Researcher: The target is indole-3-glycerol-phosphate synthase from Campylobacter: MLIFGHDLIKTPSFIFTHRNFRSEKGAIFCFEYDEKQIKEAKKQGVKFAIFVKEKDEIFLSNALGAEYLIFKDENLAKFGARAAEFYLFDSKILALVKELCHLEKYYEMGVDGVILESFIHLKS

The starting design is a 78-residue minibinder: QVTEEELLRRYPSYRRARKRAEFLRQKLAELDASGDTSPEAQELRRDYEAKLARAEQDMAEITEQAEEIQAQRERRHQ

Backbone model:
Amino acid sequence: MLIFGHDLIKTPSFIFTHRNFRSEKGAIFCFEYDEKQIKEAKKQGVKFAIFVKEKDEIFLSNALGAEYLIFKDENLAKFGARAAEFYLFDSKILALVKELCHLEKYYEMGVDGVILESFIHLKS
Amino acid sequence: QVTEEELLRRYPSYRRARKRAEFLRQKLAELDASGDTSPEAQELRRDYEAKLARAEQDMAEITEQAEEIQAQRERRHQ
């Protein structure tokens, strides 16, 4: 299981932004599903992650090249994990967590990993 | 340190990436065997090659994180 947000585990930075993806080498730019923002991220050649709120966004985000799909809703995450396995998604399925505890639950859900909410930097 | 057997068992994204890579290698082999040099075949080849490179990059990145996690576990048991 992938883990994002542990101090002892090196990973790319995750940056939440609504506009203007700043060039930070290797950073993952996070936003809610928005086709204009997806087009811009692809145009700039940056990796992006989608905060998924609906089932259609799962399939569309994967098809449009999202590196990660991030889920606050656990039932939606389970659905996304099944879809990823069946359709062989490029996108990785992440459960959004407040703490890095009870990780066996997320393993049993079938998600690819967890991301700590506080690890995601808000654009100032 | 982390074996491919462990990656396949514990990392769903690694399993998917490997399956995609196997599929794409097969498709590239079929395209090569066809001898088709048309513009359409060349575009399809580029698409498969790009997708294969993505799958191989994913496997490498997942392996790297898996090895970091394993190293942390070993330190805790020493």

Where do they meet?

Modeller: Every structure and outcome here is a prediction, and nothing is measured. The binder's second helix lies against target Ala84 to Ser91 and Asp112, a patch rich in acidic side chains and backbone hydrogen-bond partners. Its third helix passes target Lys47, Glu67 and Lys92 and follows the target's largely hydrophobic N-terminal segment.

Researcher: The starting design is our baseline, and substitutions are always in the binder. What does Lys19Val + Glu30Gln do?

Modeller: Both sit in helix 2. Lys19 forms a salt bridge with target Glu85 and rests against target Leu88, while Glu30 has no regular partner. The pair comes out level in the prediction. Valine keeps the Leu88 contact without the bridge, which suggests that bridge is dispensable.

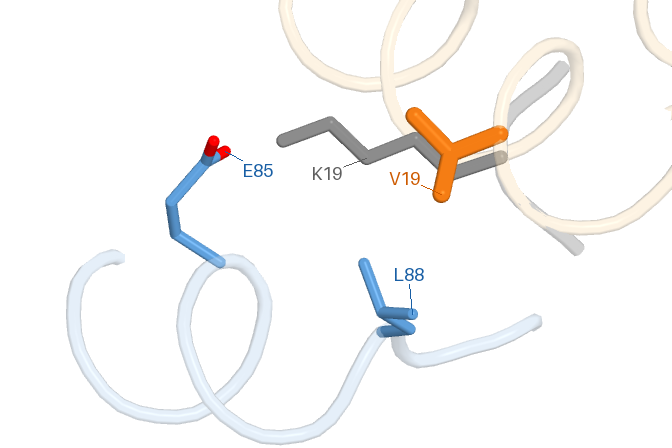
Lys19Val beside target Glu85 and Leu88, with the old side chain gray, the new one orange and target residues blue. Throughout, dashed lines are the polar contacts of just the one model drawn; some don't hold up in repeat predictions, and the text doesn't count them.

Researcher: And Arg9Ala + Arg54Glu + Glu61Asp + Gln65His?

Modeller: Arg9, in helix 1, grazes target Tyr107. In helix 3, Arg54 and Glu61 form salt bridges with target Glu67 and Lys47 respectively, and Gln65 meets target Leu2 and Ile9 while hydrogen-bonding to the Ile3 backbone. The prediction shows no real change. Both bridges disappear, though histidine preserves the backbone bond. The effects could be small or could offset one another.

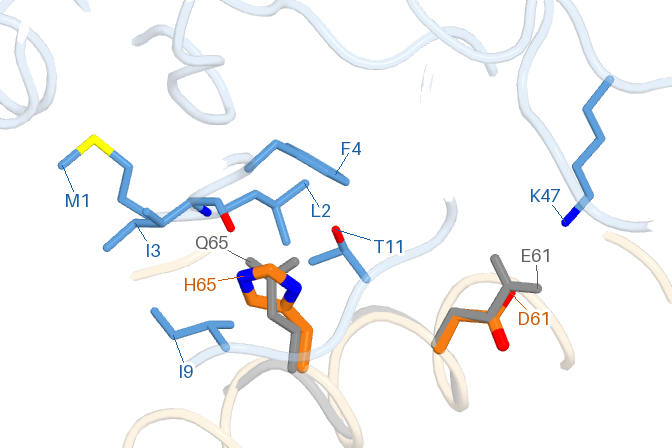
Gln65His and Glu61Asp with target Leu2, Ile3, Ile9 and Lys47.

Researcher: What about Arg54Gln alone?

Modeller: Besides pairing with target Glu67, Arg54 touches target Asp90 and lies near the positive target Lys92. This variant comes out behind. Glutamine finds no lasting contact, and several helix 2 contacts with target Glu85 and Leu88 fade. The missing bridge may contribute, but glutamate also loses it in the previous trial without a net cost, so the contacts do not fully explain this.

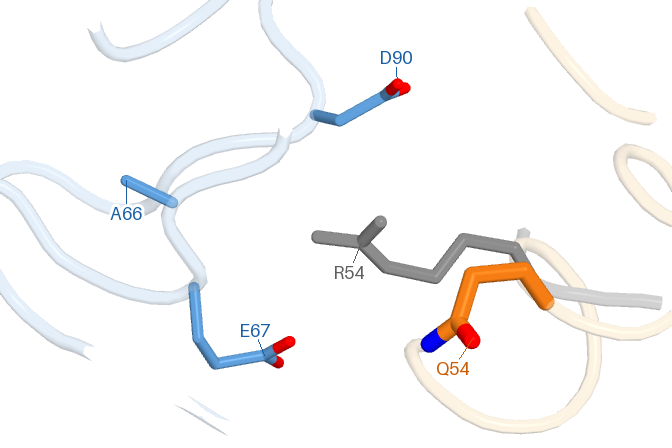
Arg54Gln near target Ala66, Glu67 and Asp90.

Researcher: How does Glu61Asp fare by itself?

Modeller: Glu61 pairs with target Lys47 but also sits near the negative target Glu67. The result is a tie with the baseline. The shorter aspartate engages neither, so it may give up an attraction and a repulsion together.

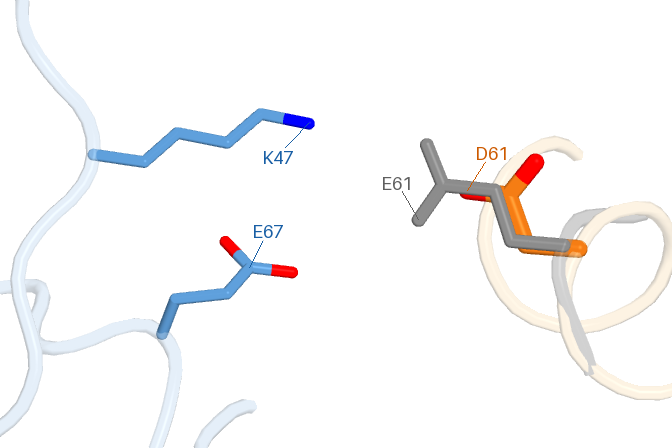
Glu61Asp with target Lys47 and Glu67.

Researcher: What happens with Glu68Lys?

Modeller: Glu68, in helix 3, hydrogen-bonds to the backbone of target Lys10. Reversing its charge leaves the prediction about even. The new lysine only brushes Lys10, and binder Gln72 loses its bond to the target Leu8 backbone, so neither bond seems essential.

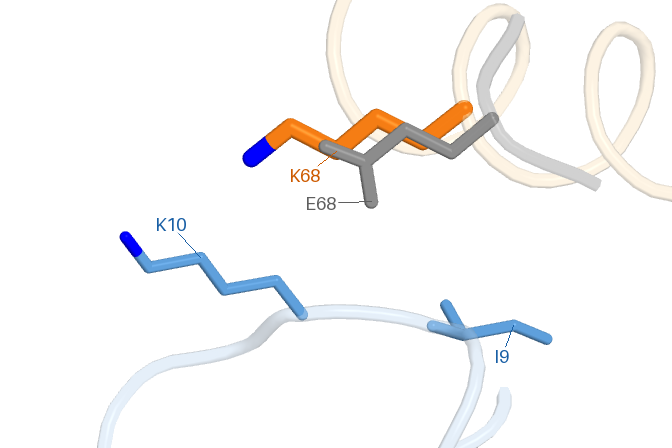
Glu68Lys beside target Ile9 and Lys10.

Researcher: And Arg10Asp?

Modeller: Arg10, in helix 1, makes only glancing contact with target Met1 and Tyr107. The substitution comes out ahead in the prediction and joins the baseline. Asp10 lies against Tyr107 and hydrogen-bonds to it, while its backbone bonds to that of Met1. Binder Ile62 also gains contact with target Lys92. A short hydrogen-bond acceptor probably fits this edge better than a long arginine, letting the two backbones meet.

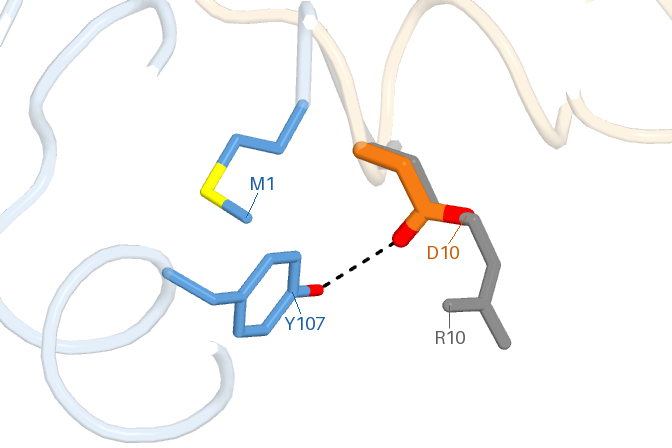
Arg10Asp with target Met1 and Tyr107.

Researcher: With Asp10 in place, what does Arg20Asp + Glu61Gln do?

Modeller: Arg20, in helix 2, touches target Leu88, forms a salt bridge with target Asp90 and hydrogen-bonds to the target Phe89 backbone. Glu61 pairs with target Lys47. This design falls far behind. Asp20 loses the arginine's contacts and puts a negative charge beside Asp90, while Gln61 scarcely reaches Lys47. Repulsion at position 20 is a plausible cause, though this trial alone cannot separate the two.

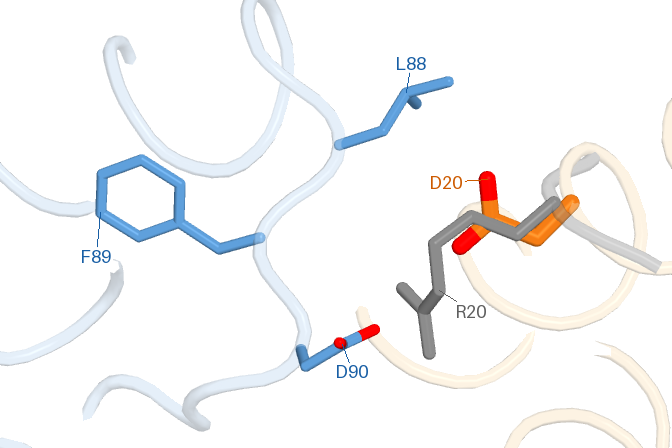
Arg20Asp beside target Leu88, Phe89 and Asp90.

Researcher: What about Leu44Lys?

Modeller: Leu44 sits in helix 3 without a consistent target contact. The prediction hardly moves. Lysine finds no partner either, as expected away from the interface.

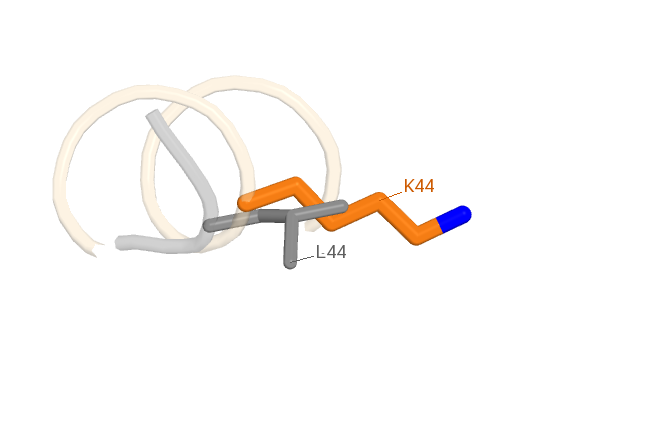
Leu44Lys, with no target residue near enough to draw.

Researcher: And Glu61Gln on its own?

Modeller: This again replaces the glutamate that pairs with target Lys47, and it comes out level. Glutamine only skims Lys47, so the bridge appears optional. That points to Arg20Asp as the source of the large loss when the two are combined.

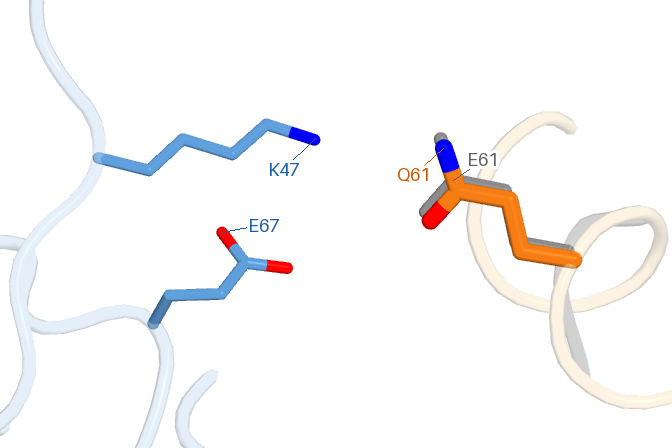
Glu61Gln with target Lys47 and Glu67.

Researcher: How does Asp10Glu + Arg20Ala + Gln65Glu + Ile69Phe fare?

Modeller: Asp10 holds target Met1 and Tyr107, and Arg20 holds target Leu88 to Asp90. In helix 3, Gln65 touches target Leu2, and Ile69 touches target Ile3 and Ile9. The variant comes out far behind in the prediction. It has no reliable placement on the target, so new contacts cannot be read. Losing Arg20 is a reasonable suspect, but any of the four could contribute.

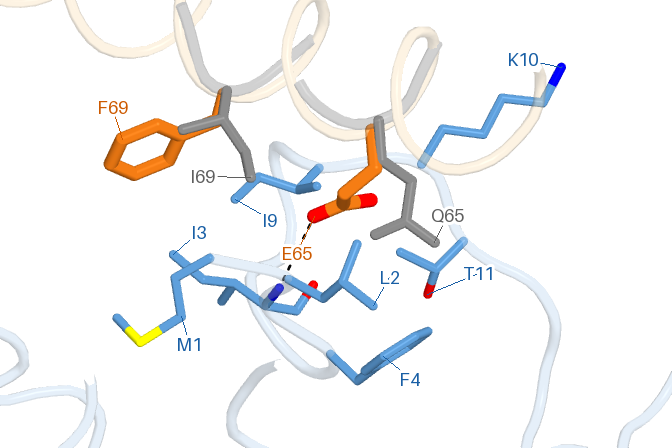
Gln65Glu and Ile69Phe with target Leu2, Ile3, Phe4 and Ile9.

Researcher: What of Arg16Lys + Lys19Phe + Asp58Leu + Ile69Met?

Modeller: Arg16, in helix 2, pairs with target Asp112, bonds to the backbone of target Phe89 and Ser91, and lies along target Ala84, Glu85 and Leu88. Lys19 also meets those last two. In helix 3, Asp58 pairs with target Lys92, and Ile69 meets target Ile3 and Ile9. The prediction puts this set far behind, and leaves its docking uncertain. Lysine keeps the charge but may be unable to reproduce arginine's spread of hydrogen bonds, although that substitution is not isolated.

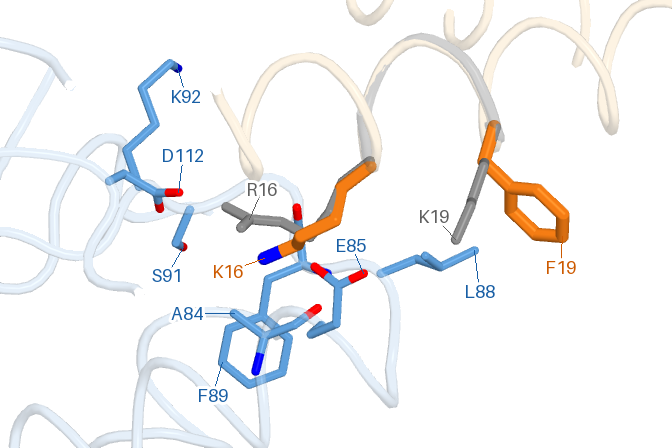
Arg16Lys and Lys19Phe, overlaid on the baseline's pose, with target Glu85, Leu88, Phe89, Ser91 and Asp112.

Researcher: And Ser13Arg + Arg54His?

Modeller: Ser13, in helix 2, sits against target Asp112 and bonds to it through its own backbone. Arg54 pairs with target Glu67. Together the substitutions land far behind. Arg13 loses the backbone bond and presses against the like-charged target Lys92, while His54 trades the bridge for a hydrogen bond to target Asp90. Binder Asp10 also loses its bond to target Met1. Bulk and charge at position 13 may displace the binder, but His54 could share the blame.

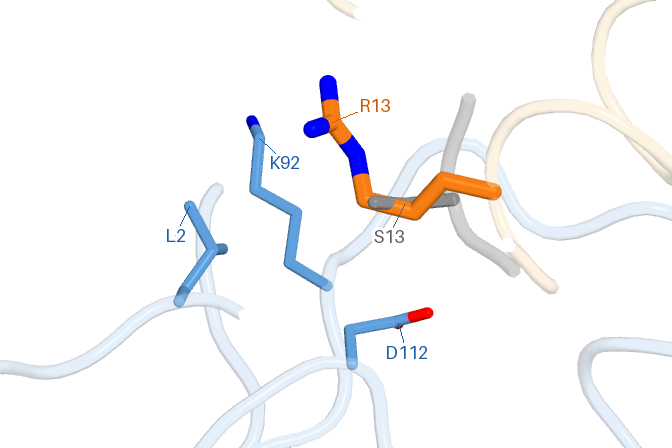
Ser13Arg among target Leu2, Lys92 and Asp112.

Researcher: What does Tyr11Val + Glu61Asp + Gln65Phe + Ile69Trp do?

Modeller: Tyr11, in the loop after helix 1, covers target Met1 and Leu2. Glu61 meets target Lys47, Gln65 target Leu2, and Ile69 target Ile3 and Ile9. This combination comes out far behind. Phe65 reaches target Leu2, Phe4 and Pro12, and Trp69 keeps the isoleucine's partners. However, Asp61 disengages, Val11 hardly reaches Met1, and Asp10 loses its backbone bond. The smaller residue at position 11 may loosen that edge, or the new aromatics may shift helix 3.

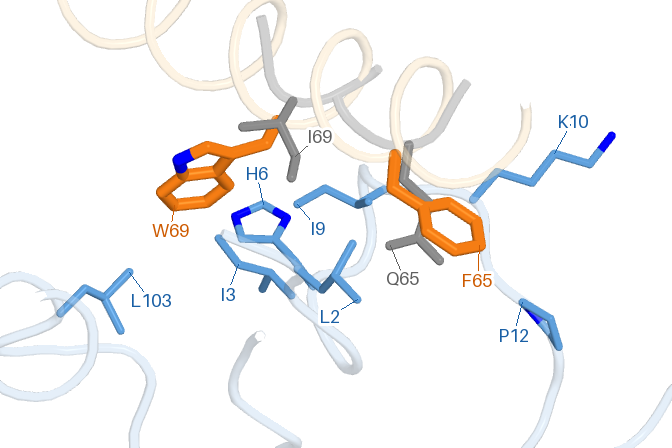
Gln65Phe and Ile69Trp with target Leu2, Ile3, Ile9 and Pro12.

Researcher: And Glu61Asp alone, now on the Asp10 baseline?

Modeller: Glu61 still pairs with target Lys47, and shortening it again gives a draw. Aspartate has no stable contact, so the previous loss probably comes from the other three substitutions.

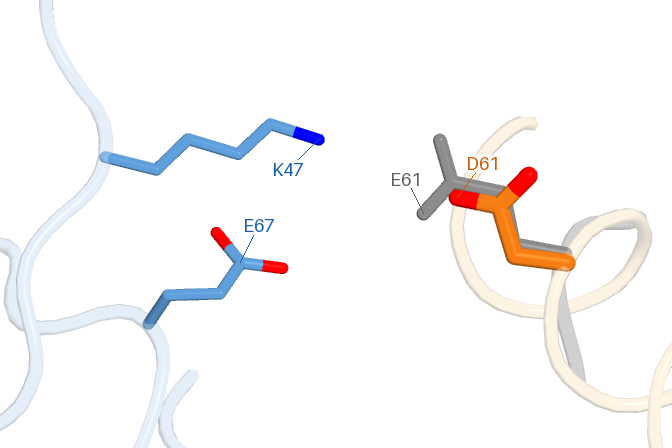
Glu61Asp near target Lys47 and Glu67.

Researcher: How about Arg15Lys + Arg16Tyr + Arg20Pro + Glu68Gln?

Modeller: Arg15, in helix 2, grazes target Glu85. Arg16 and Arg20 grip the target loop around Phe89, and Glu68 bonds to the target Lys10 backbone. The design ends up far behind, with no dependable bound arrangement. Removing both gripping arginines probably matters, and proline can also disrupt a helix, but the individual effects are unresolved.

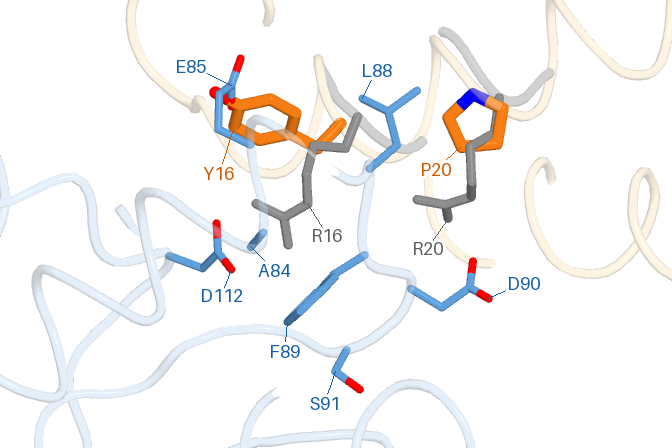
Arg16Tyr and Arg20Pro, overlaid on the baseline's pose, with target Leu88, Phe89, Asp90 and Asp112.

Researcher: What happens with Arg54Lys + Glu68Gln?

Modeller: Arg54 pairs with target Glu67, and Glu68 bonds to the target Lys10 backbone. The pair comes out ahead, and both enter the baseline. Lys54 retains the bridge, while Gln68 keeps the bond and adds packing against target Ile9 and Lys10. Binder Ile62 shifts from target Lys92 to Leu2. A neutral amide may settle more easily against this hydrophobic segment, though neither substitution can take sole credit.

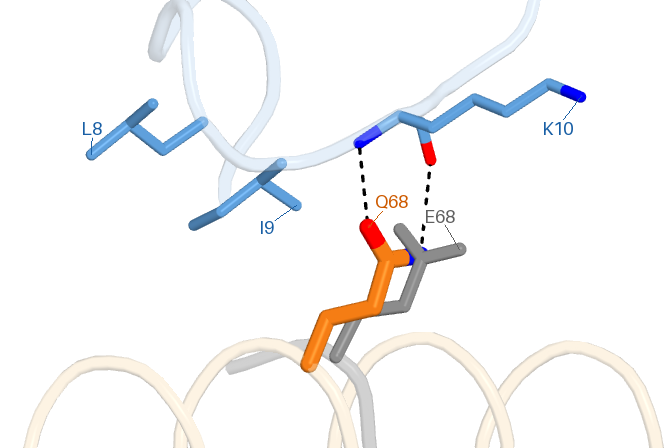
Glu68Gln beside target Leu8, Ile9 and Lys10.

Researcher: And Gln72His?

Modeller: Gln72, late in helix 3, rests on target Leu8. The prediction is essentially unchanged. Histidine touches target His6 as well, but the extra contact brings no evident benefit.

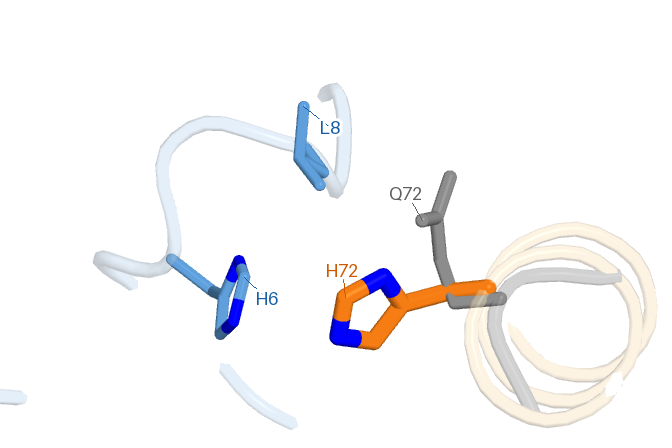
Gln72His with target His6 and Leu8.

Researcher: What about Gln1Asn + Ser13Ala + Phe23Leu + Gln72Leu?

Modeller: Gln1, at the tip of the chain, and Phe23, in helix 2, have no regular partners. Ser13 sits against target Lys92 and Asp112, and Gln72 against target Leu8. This set comes out ahead in the prediction and is kept. Ala13 preserves serine's contacts, including the backbone bond, which needs no hydroxyl. Leu72 touches target His6 and Leu8, Leu23 brushes target Leu88, and Asn1 stays free. More hydrophobic contact may help, but no single substitution is isolated.

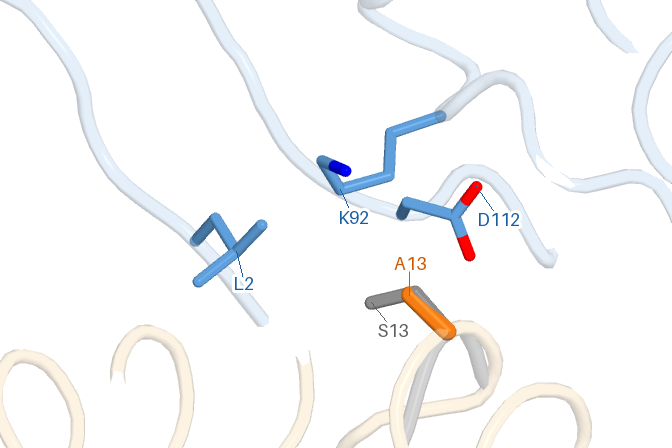
Ser13Ala among target Leu2, Lys92 and Asp112.

Researcher: Which design is best overall?

Modeller: The one carrying Gln1Asn + Arg10Asp + Ser13Ala + Phe23Leu + Arg54Lys + Glu68Gln + Gln72Leu. It comes out far ahead of the start, with a confidently predicted interface. Its sequence is: NVTEEELLRDYPAYRRARKRAELLRQKLAELDASGDTSPEAQELRRDYEAKLAKAEQDMAEITEQAEQIQALRERRHQ

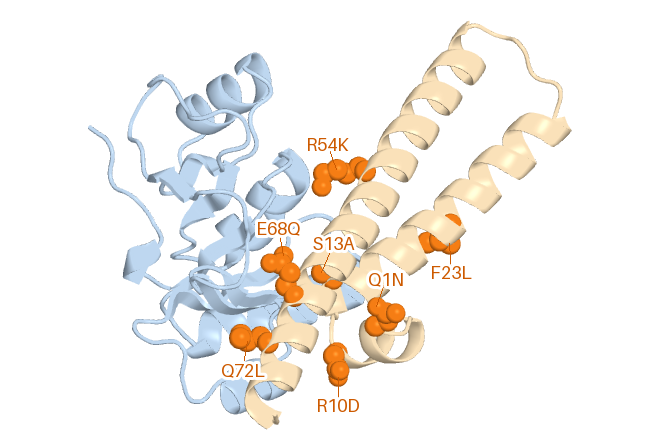
The final complex, with the target pale blue, the binder pale orange and side chains that differ from the start as orange spheres.

Researcher: So what does this target want from a binder?

Modeller: The predictions favor arginines at binder positions 16 and 20, pairing with target Asp112 and Asp90 and bonding to the backbone around target Phe89. The evidence is clearer for Arg20, since Arg16 only changes alongside other residues. They also favor aspartate at 10 against target Met1 and Tyr107, the one gain traced to a single substitution. Beside it, the best design keeps Tyr11 and a small residue at 13.

Along helix 3, the favored design has lysine at 54 facing target Glu67 and aspartate at 58 facing target Lys92. Glutamines at 65 and 68 bond to the backbone of the target's N-terminal segment, while aliphatic residues at 62, 69 and 72 cover its side chains. Positions 19, 30, 44 and 61 tolerate at least some change.

The predictions argue against an acid at 20 or glutamine at 54. Less certainly, they warn against replacing Arg16, shrinking Tyr11, putting proline in helix 2, placing a large cation at 13, or adding bulky aromatics at 65 and 69.